# Fitting an antibody to an acidic site on a Lar family protein

How does an antibody grip a surface crowded with negative charge? Carboxylates are costly to pull out of water, so a binder has to offer them polar partners while it reaches for the nonpolar side chains among them. That is the problem posed by our target, a Lar family restriction alleviation protein from Collinsella.

Here is the target: MDILPCPFCGNSDIEPSRYDVDMYDGTDGVTVYDVRMIMNCGDCNMHMIGPDGIADSIDDAEDTARILLIRQWNARWTPSDRGADELV

And here is the starting antibody Fv: VH: EVQLVESGGDLVKPGGSLKLSCAASGFTFSTLAASWVRQTPDKRLEWVATIILVTGKAYYPDSVKGRFTISRDNAKNTLYLQMSSLKSEDSAMYYCARTGEGLGLVLEYWGQGTLVTVSA VL: DIVMTQSPSSLTVTAGEKVTMSCTSSQSVQAKVSGINLLTWYQQKPGQPPKVLIYWASTRYSGVPDRFTGSGSGTDFTLTISSVQAEDLAVYYCQNSGIKSGTFGGGTKLELK

Predicted starting complex, target first:
Amino acid sequence: MDILPCPFCGNSDIEPSRYDVDMYDGTDGVTVYDVRMIMNCGDCNMHMIGPDGIADSIDDAEDTARILLIRQWNARWTPSDRGADELV
Amino acid sequence: EVQLVESGGDLVKPGGSLKLSCAASGFTFSTLAASWVRQTPDKRLEWVATIILVTGKAYYPDSVKGRFTISRDNAKNTLYLQMSSLKSEDSAMYYCARTGEGLGLVLEYWGQGTLVTVSA
Amino acid sequence: DIVMTQSPSSLTVTAGEKVTMSCTSSQSVQAKVSGINLLTWYQQKPGQPPKVLIYWASTRYSGVPDRFTGSGSGTDFTLTISSVQAEDLAVYYCQNSGIKSGTFGGGTKLELK
Repeated sequence: MDILPCPFCGNSDIEPSRYDVDMYDGTDGVTVYDVRMIMNCGDCNMHMIGPDGIADSIDDAEDTARILLIRQWNARWTPSDRGADELV
Repeated sequence: EVQLVESGGDLVKPGGSLKLSCAASGFTFSTLAASWVRQTPDKRLEWVATIILVTGKAYYPDSVKGRFTISRDNAKNTLYLQMSSLKSEDSAMYYCARTGEGLGLVLEYWGQGTLVTVSA
Repeated sequence: DIVMTQSPSSLTVTAGEKVTMSCTSSQSVQAKVSGINLLTWYQQKPGQPPKVLIYWASTRYSGVPDRFTGSGSGTDFTLTISSVQAEDLAVYYCQNSGIKSGTFGGGTKLELK
């Protein structure tokens, strides 16, 4: 999934990183993980915390949160290009 | 104006199959998940299925696991529920619901429902 | 499975009265790190789908009047309407709003005399 450059300074050397993790008990004693990811631009100090990714494994929760953050980040450049069912 | 419109409810015999659809419109943001929730004749609400929209990972309660499948079609902005091996206890109003921005799995948007009746 | 128990099953009151209803979860609905209570209250008026009223146990959803108050933590939760109005005629449901555990309570029906 392509990550667009920082909309304020054009820095393209940016990657999502984990912001926080929460957890709660689901059914059958399986832990449910709630992960948020953050995009930081080290050049201009812009940051964006993305939406929650929630799953019954931390890897799946992080994968969801990463995808949602990148879509939110990229939408700052072309918000009218979002497909409703692809991004909802 | 976010809208969710369910369709496909019908009268079916026990053991039969039915596919429900939920057309979404008016969303200007990414959402985490979509769900089907049913309301039985005694007015109880029962969660039926959830799909994580970006990954396609689906979750079900034991009461429908193996019989129901939630899916989505990105090109049509549509959520589906494929139901098979239907039982009389599956008779309900089936609602499509979606999460919004930033409230986790809280179901912020609901359709008007589509009625499923399973009767001999 | 998590069981959500609501009481009473119905209430009949006069407009302007204070109404209190409870929701009890068989397991804690509190997130372990943030402490957020994953408890949602829905209002369902006749002929309509449910609508979010309160999320995270005590936060009013946008547009919800301040006469609606949610409280409680862990397993025991309360919805209070400080001065009931005619438009509050509905069934109120609590829900544990988690993946694989989106279990609803049986509802509390509010009626006006």

Every structure and outcome we will discuss is a computed prediction, and nothing has been measured at the bench. Numbering runs sequentially along each chain. Antibody residues always carry VH or VL, and residues without a prefix belong to the target.

At the outset, the first VL loop meets D22 through D25, VH L32, VH L105 and VL I99 gather around I54, and VH K57 and VL K100 form salt bridges with D56. This design is our first reference. Each mutant is built from the current reference and replaces it only by ranking higher.

1. We begin with VH S30→L, in CDR-H1, where the serine only grazes L68 and R71. The mutant is a better predicted binder and becomes the reference. The leucine rests against L68, R71 and Q72, while neighbouring VH F29 gains packing with R71 and A75 and a backbone hydrogen bond to R71. A longer nonpolar side chain probably helps seat the loop on this helix.

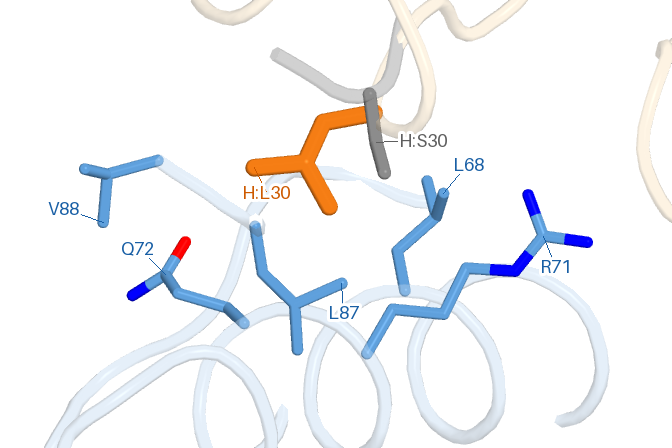
VH S30→L is shown near L68, R71 and Q72, with the old side chain gray, the new one orange and target residues blue. Dashes in these pictures mark polar contacts in a single prediction; the text goes by what most predictions agree on, which may be fewer bonds.

2. VL V29→F changes a CDR-L1 valine that has no lasting contact with the target. Predicted binding is essentially unchanged, so we keep the valine. The ring does reach T27, but an added contact evidently need not bring a net benefit.

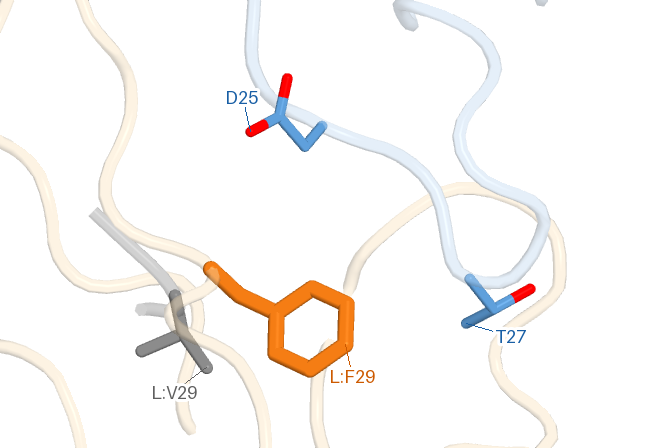
VL V29→F is shown beside D25 and T27.

3. Now take VH L30→F together with VL L38→V. The VH leucine lies against L68, R71 and Q72, and the VL leucine, in CDR-L1, against Y24. Computed binding goes down sharply, and neither substitution is kept. The valine still meets Y24, but the phenylalanine holds only R71 and Q72, and VH F29 loses its contacts with R71 and A75. A poorer fit on the helix may contribute, though this pair alone cannot divide the blame.

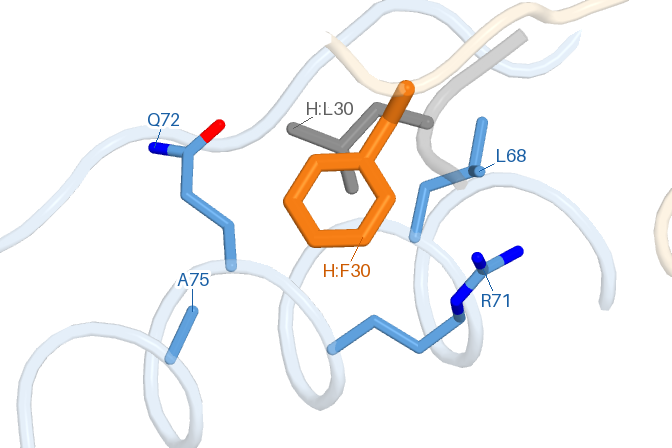
VH L30→F appears with L68, R71, Q72 and A75.

4. In CDR-L1, VL V33→R replaces a valine that touches D22 and hydrogen-bonds to it through the backbone. This mutant ranks far lower, and the reference stands. Arginine keeps both contacts but forms no salt bridge. Meanwhile VL K32 comes off Y24, and VL K100 gains packing with D56. The long side chain may disturb the loop without finding a partner for its charge.

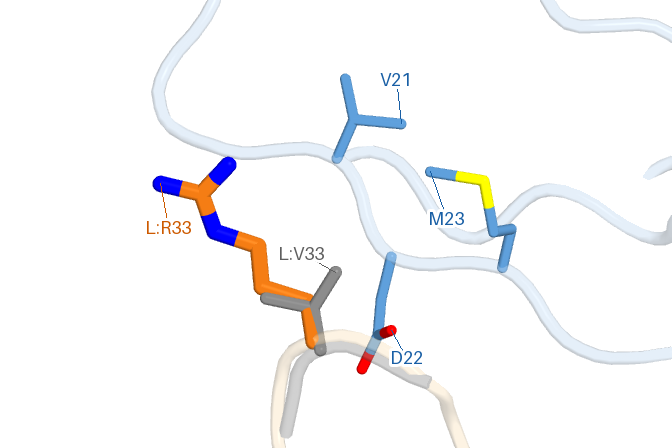
VL V33→R is drawn with V21, D22 and M23.

5. Here is VL L38→V alone, shortening the leucine that lies against Y24. The result is a predicted loss, so leucine stays. Valine still touches Y24, as VL A31 now does, and VL I99 reaches A55. However, Y24 loses its packing with VL K32 and its hydrogen bond to the VL I99 backbone, suggesting that leucine's reach helps organize this patch. Since mutant 3 falls further, its VH substitution probably adds harm of its own.

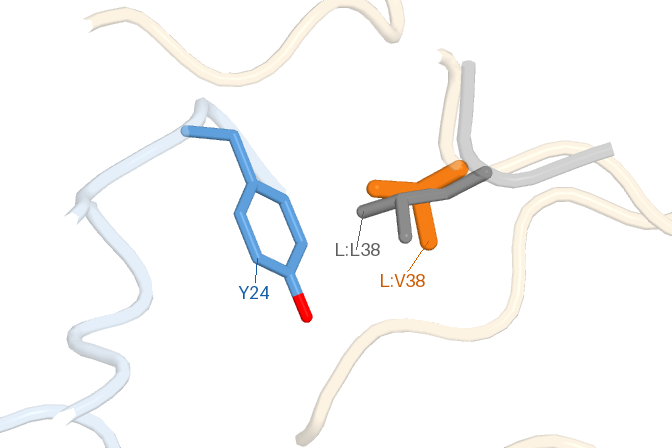
VL L38→V is shown next to Y24.

6. VH L32→G comes paired with VH Y59→F. The leucine, in CDR-H1, sits on I54, and the tyrosine, in CDR-H2, touches and hydrogen-bonds to D56. Computed binding goes up, and both substitutions enter the reference. The antibody adopts a different pose, with the glycine just brushing I54 and the phenylalanine lying across G26, D28, V30 and V32. Removing bulk may permit the shift, while losing the hydroxyl may suit the valine patch, but this mutant cannot separate the two effects.

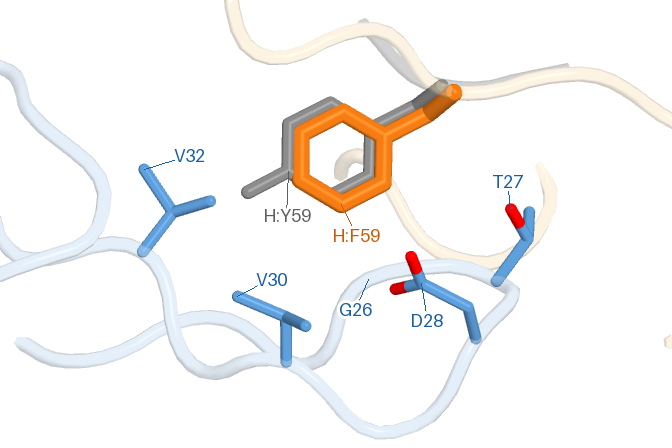
VH Y59→F is shown with G26, T27, D28, V30 and V32, the old binder overlaid on the new pose.

7. VL A31→R alters a CDR-L1 alanine in faint contact with D22. We get a much poorer predicted binder and set it aside. The arginine lies against D22 and forms a salt bridge, but VL V33 loses its packing and backbone hydrogen bond there, and VL K32 loses its salt bridge to D25. The new charge pair seems to displace a more valuable network.

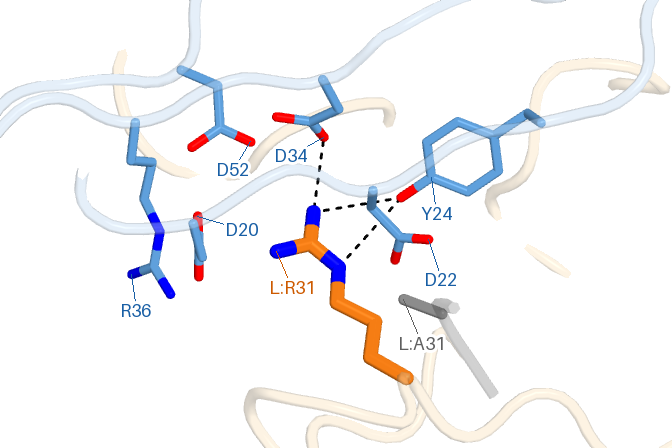
VL A31→R appears near D20, D22 and Y24, with the old binder overlaid on the new pose.

8. Consider VH F59→Y with VL K100→R. The phenylalanine covers G26, D28, V30 and V32. The lysine, in CDR-L3, touches D25 and G26 and shares a backbone-to-backbone hydrogen bond with D25. The predicted loss is large, and both are dropped. No reliable pose emerges, so contacts cannot explain the result. Either the added hydroxyl or the broader arginine tip could be hard to accommodate.

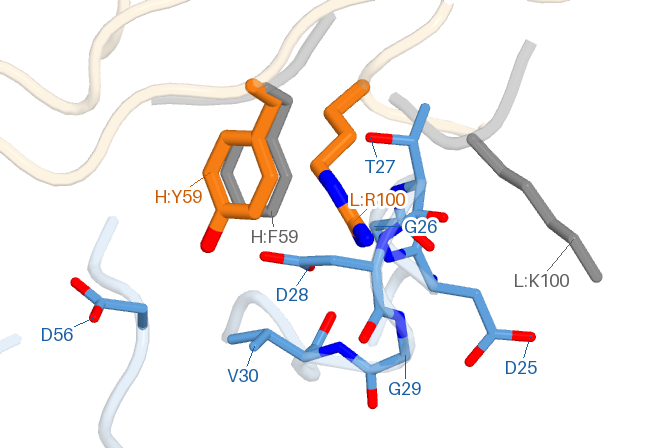
VH F59→Y and VL K100→R are overlaid on the earlier pose, near D25 through V30 and D56.

9. In CDR-H3, VH G102→H replaces a glycine whose backbone hydrogen-bonds to D52. The mutant ranks higher and is our new reference. Histidine settles against P51, and both VH E101 and VH L103 gain backbone hydrogen bonds to D52, although VH E101 leaves P51 and VH F29 leaves L68. Ring-against-ring packing plausibly lines up the antibody backbone with this target loop.

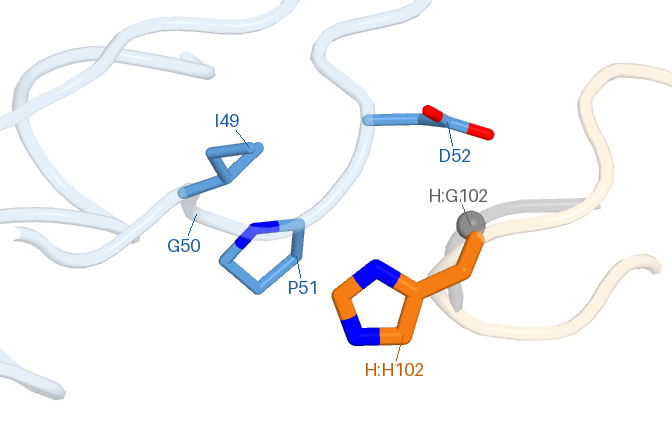
VH G102→H is drawn beside I49, G50, P51 and D52.

10. VL S34→A changes a CDR-L1 serine that hydrogen-bonds to D22 through both backbone and side chain. Computed binding goes down, and we retain serine. Alanine preserves only the backbone bond, and VL V33 also lets go of D22, while VH W47 picks up T27. The hydroxyl probably both satisfies the carboxylate and steadies the loop around it.

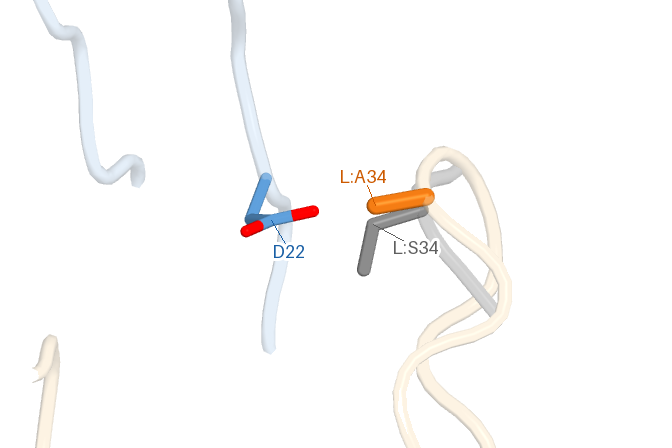
VL S34→A is shown with D22.

11. Next we have VH V54→S with VH L105→F. The valine, in CDR-H2, skims I54, A55 and T64, and the leucine, in CDR-H3, presses against Y24 and I54. The pair ranks far lower and is not carried forward. The antibody cannot be placed with confidence, leaving no contacts to interpret. Crowding by the ring and loss of the valine's nonpolar surface are both possible causes.

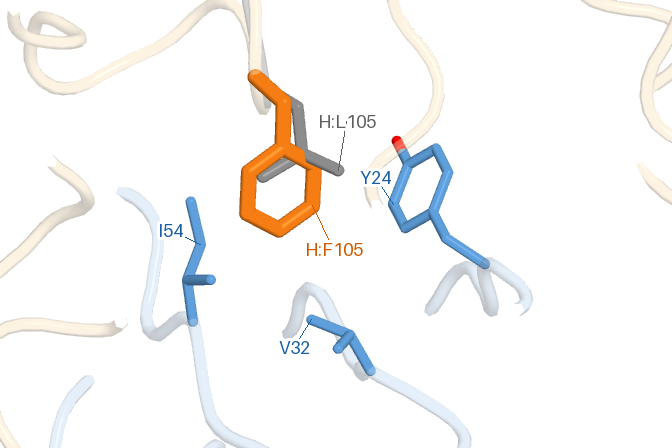
VH L105→F is overlaid on the earlier pose, beside Y24, V32 and I54.

12. VH V54→K changes that same valine at the fringe of I54, A55 and T64. This is a poorer predicted binder, so valine remains. Lysine only brushes I54 and T64 and finds no salt bridge. Elsewhere, D28 trades VH K65 for VH K57 as its partner, VH F59 shifts from T27 to D28, and VH W47 meets T27. A compact nonpolar residue may simply fit better, though the contacts give no clear cause.

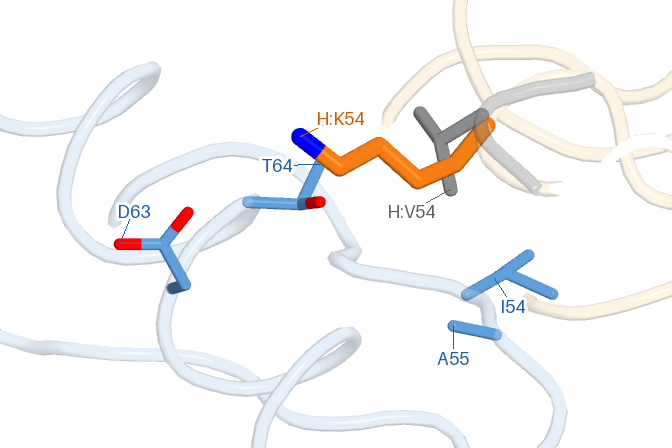
VH V54→K appears among I54, A55, D63 and T64.

13. VL A31→I puts a branched side chain where alanine grazes D22. It brings a predicted loss, leaving the reference as it is. Isoleucine reaches Y24, but VL V33 loses its hold on D22, and VH L103 its backbone bond to D52. As with arginine, extra bulk here appears to unsettle the loop.

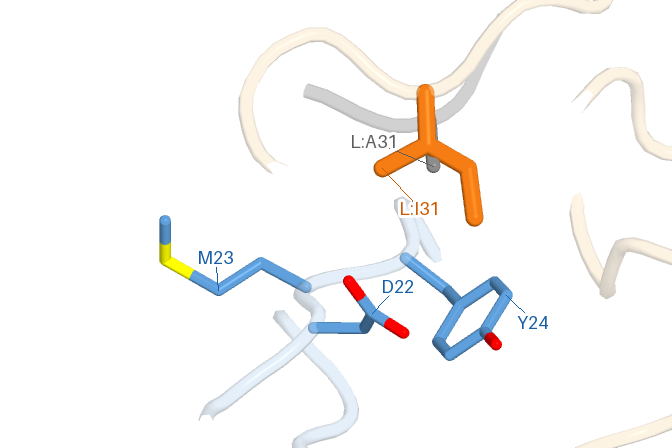
VL A31→I is drawn with D22, M23 and Y24.

14. VL A31→H is combined with VL K100→L. The alanine lightly touches D22, while the lysine lies along D25 and G26, bonded to the D25 backbone. Computed binding goes down steeply, and we keep neither. Histidine hardly engages D22, and leucine retains the backbone bond while touching G26 and V32. Despite new packing at A55 and P51, VH L105 leaves I54, VL K32 loses its D25 salt bridge, and VL V33 loses its D22 hydrogen bond. That bond disappears with every larger replacement for VL A31, although either substitution could drive this result.

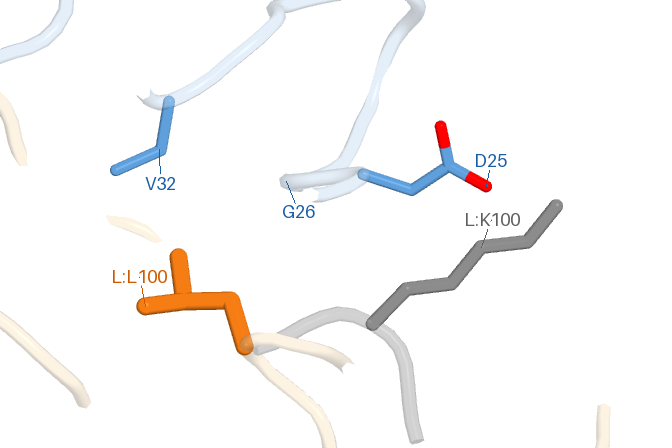
VL K100→L is shown with D25, G26 and V32, the old binder overlaid on the new pose.

15. VH G32→L changes the CDR-H1 glycine that just brushes I54. The mutant is a far poorer predicted binder, and glycine stays. With no dependable pose, there are no new contacts to read. Leucine is tolerated here in the starting design, so the later pose probably needs the space or flexibility that glycine provides.

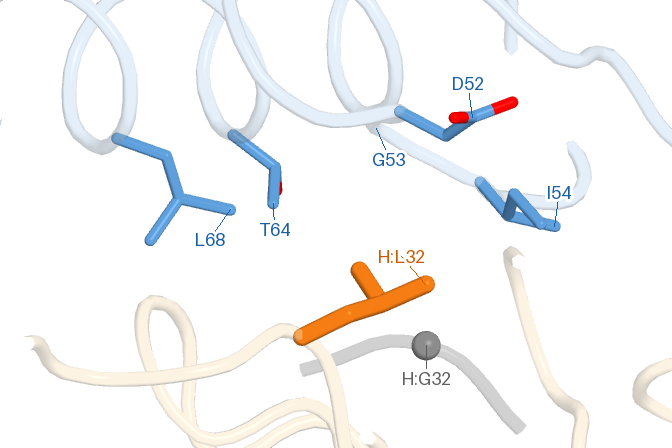
VH G32→L appears with D52, G53, I54, T64 and L68.

The best design overall is mutant 9, a far better predicted binder than the start, with a confidently modelled interface. It carries VH S30→L, VH L32→G, VH Y59→F and VH G102→H.

Its sequence is: VH: EVQLVESGGDLVKPGGSLKLSCAASGFTFLTGAASWVRQTPDKRLEWVATIILVTGKAFYPDSVKGRFTISRDNAKNTLYLQMSSLKSEDSAMYYCARTGEHLGLVLEYWGQGTLVTVSA VL: DIVMTQSPSSLTVTAGEKVTMSCTSSQSVQAKVSGINLLTWYQQKPGQPPKVLIYWASTRYSGVPDRFTGSGSGTDFTLTISSVQAEDLAVYYCQNSGIKSGTFGGGTKLELK

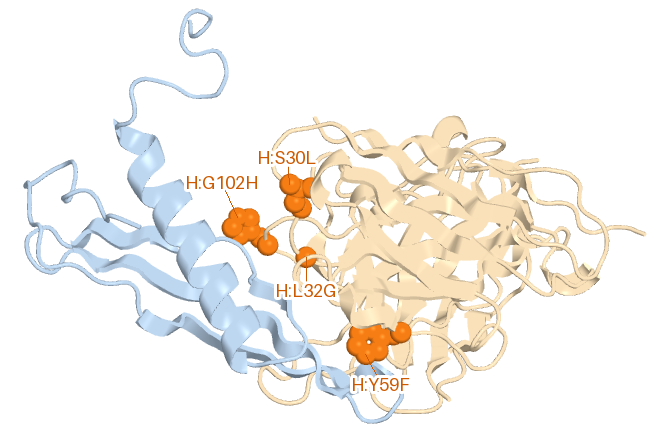
The whole final complex shows the target in pale blue and the binder in pale orange, with side chains that differ from the start as orange spheres.

So what does this target want? At its aspartates, the predictions favor well-placed hydrogen bonds: the VL S34 hydroxyl and nearby backbone at D22, the CDR-H3 backbone at D52, the VL K100 backbone at D25, and VH T55 at D56. Salt bridges from VL K32 to D25 and VH K65 to D28 complete the polar side.

Between the charges, they favor closely fitted packing: VH F59 over V30 and V32, VH I52 and VL I99 around V32, VL L38 on Y24, VH L105 on Y24 and I54, and the VH H102 ring on P51. VH L30 helps in the early pose, although it is not among the final interface contacts.

They also favor keeping VH G32 and VL A31 small, and they argue against shortening VL L38 or stripping the hydroxyl from VL S34. Above all, they discourage adding positive charge merely because the site is acidic: every mutant here that introduces an arginine or a lysine ranks lower.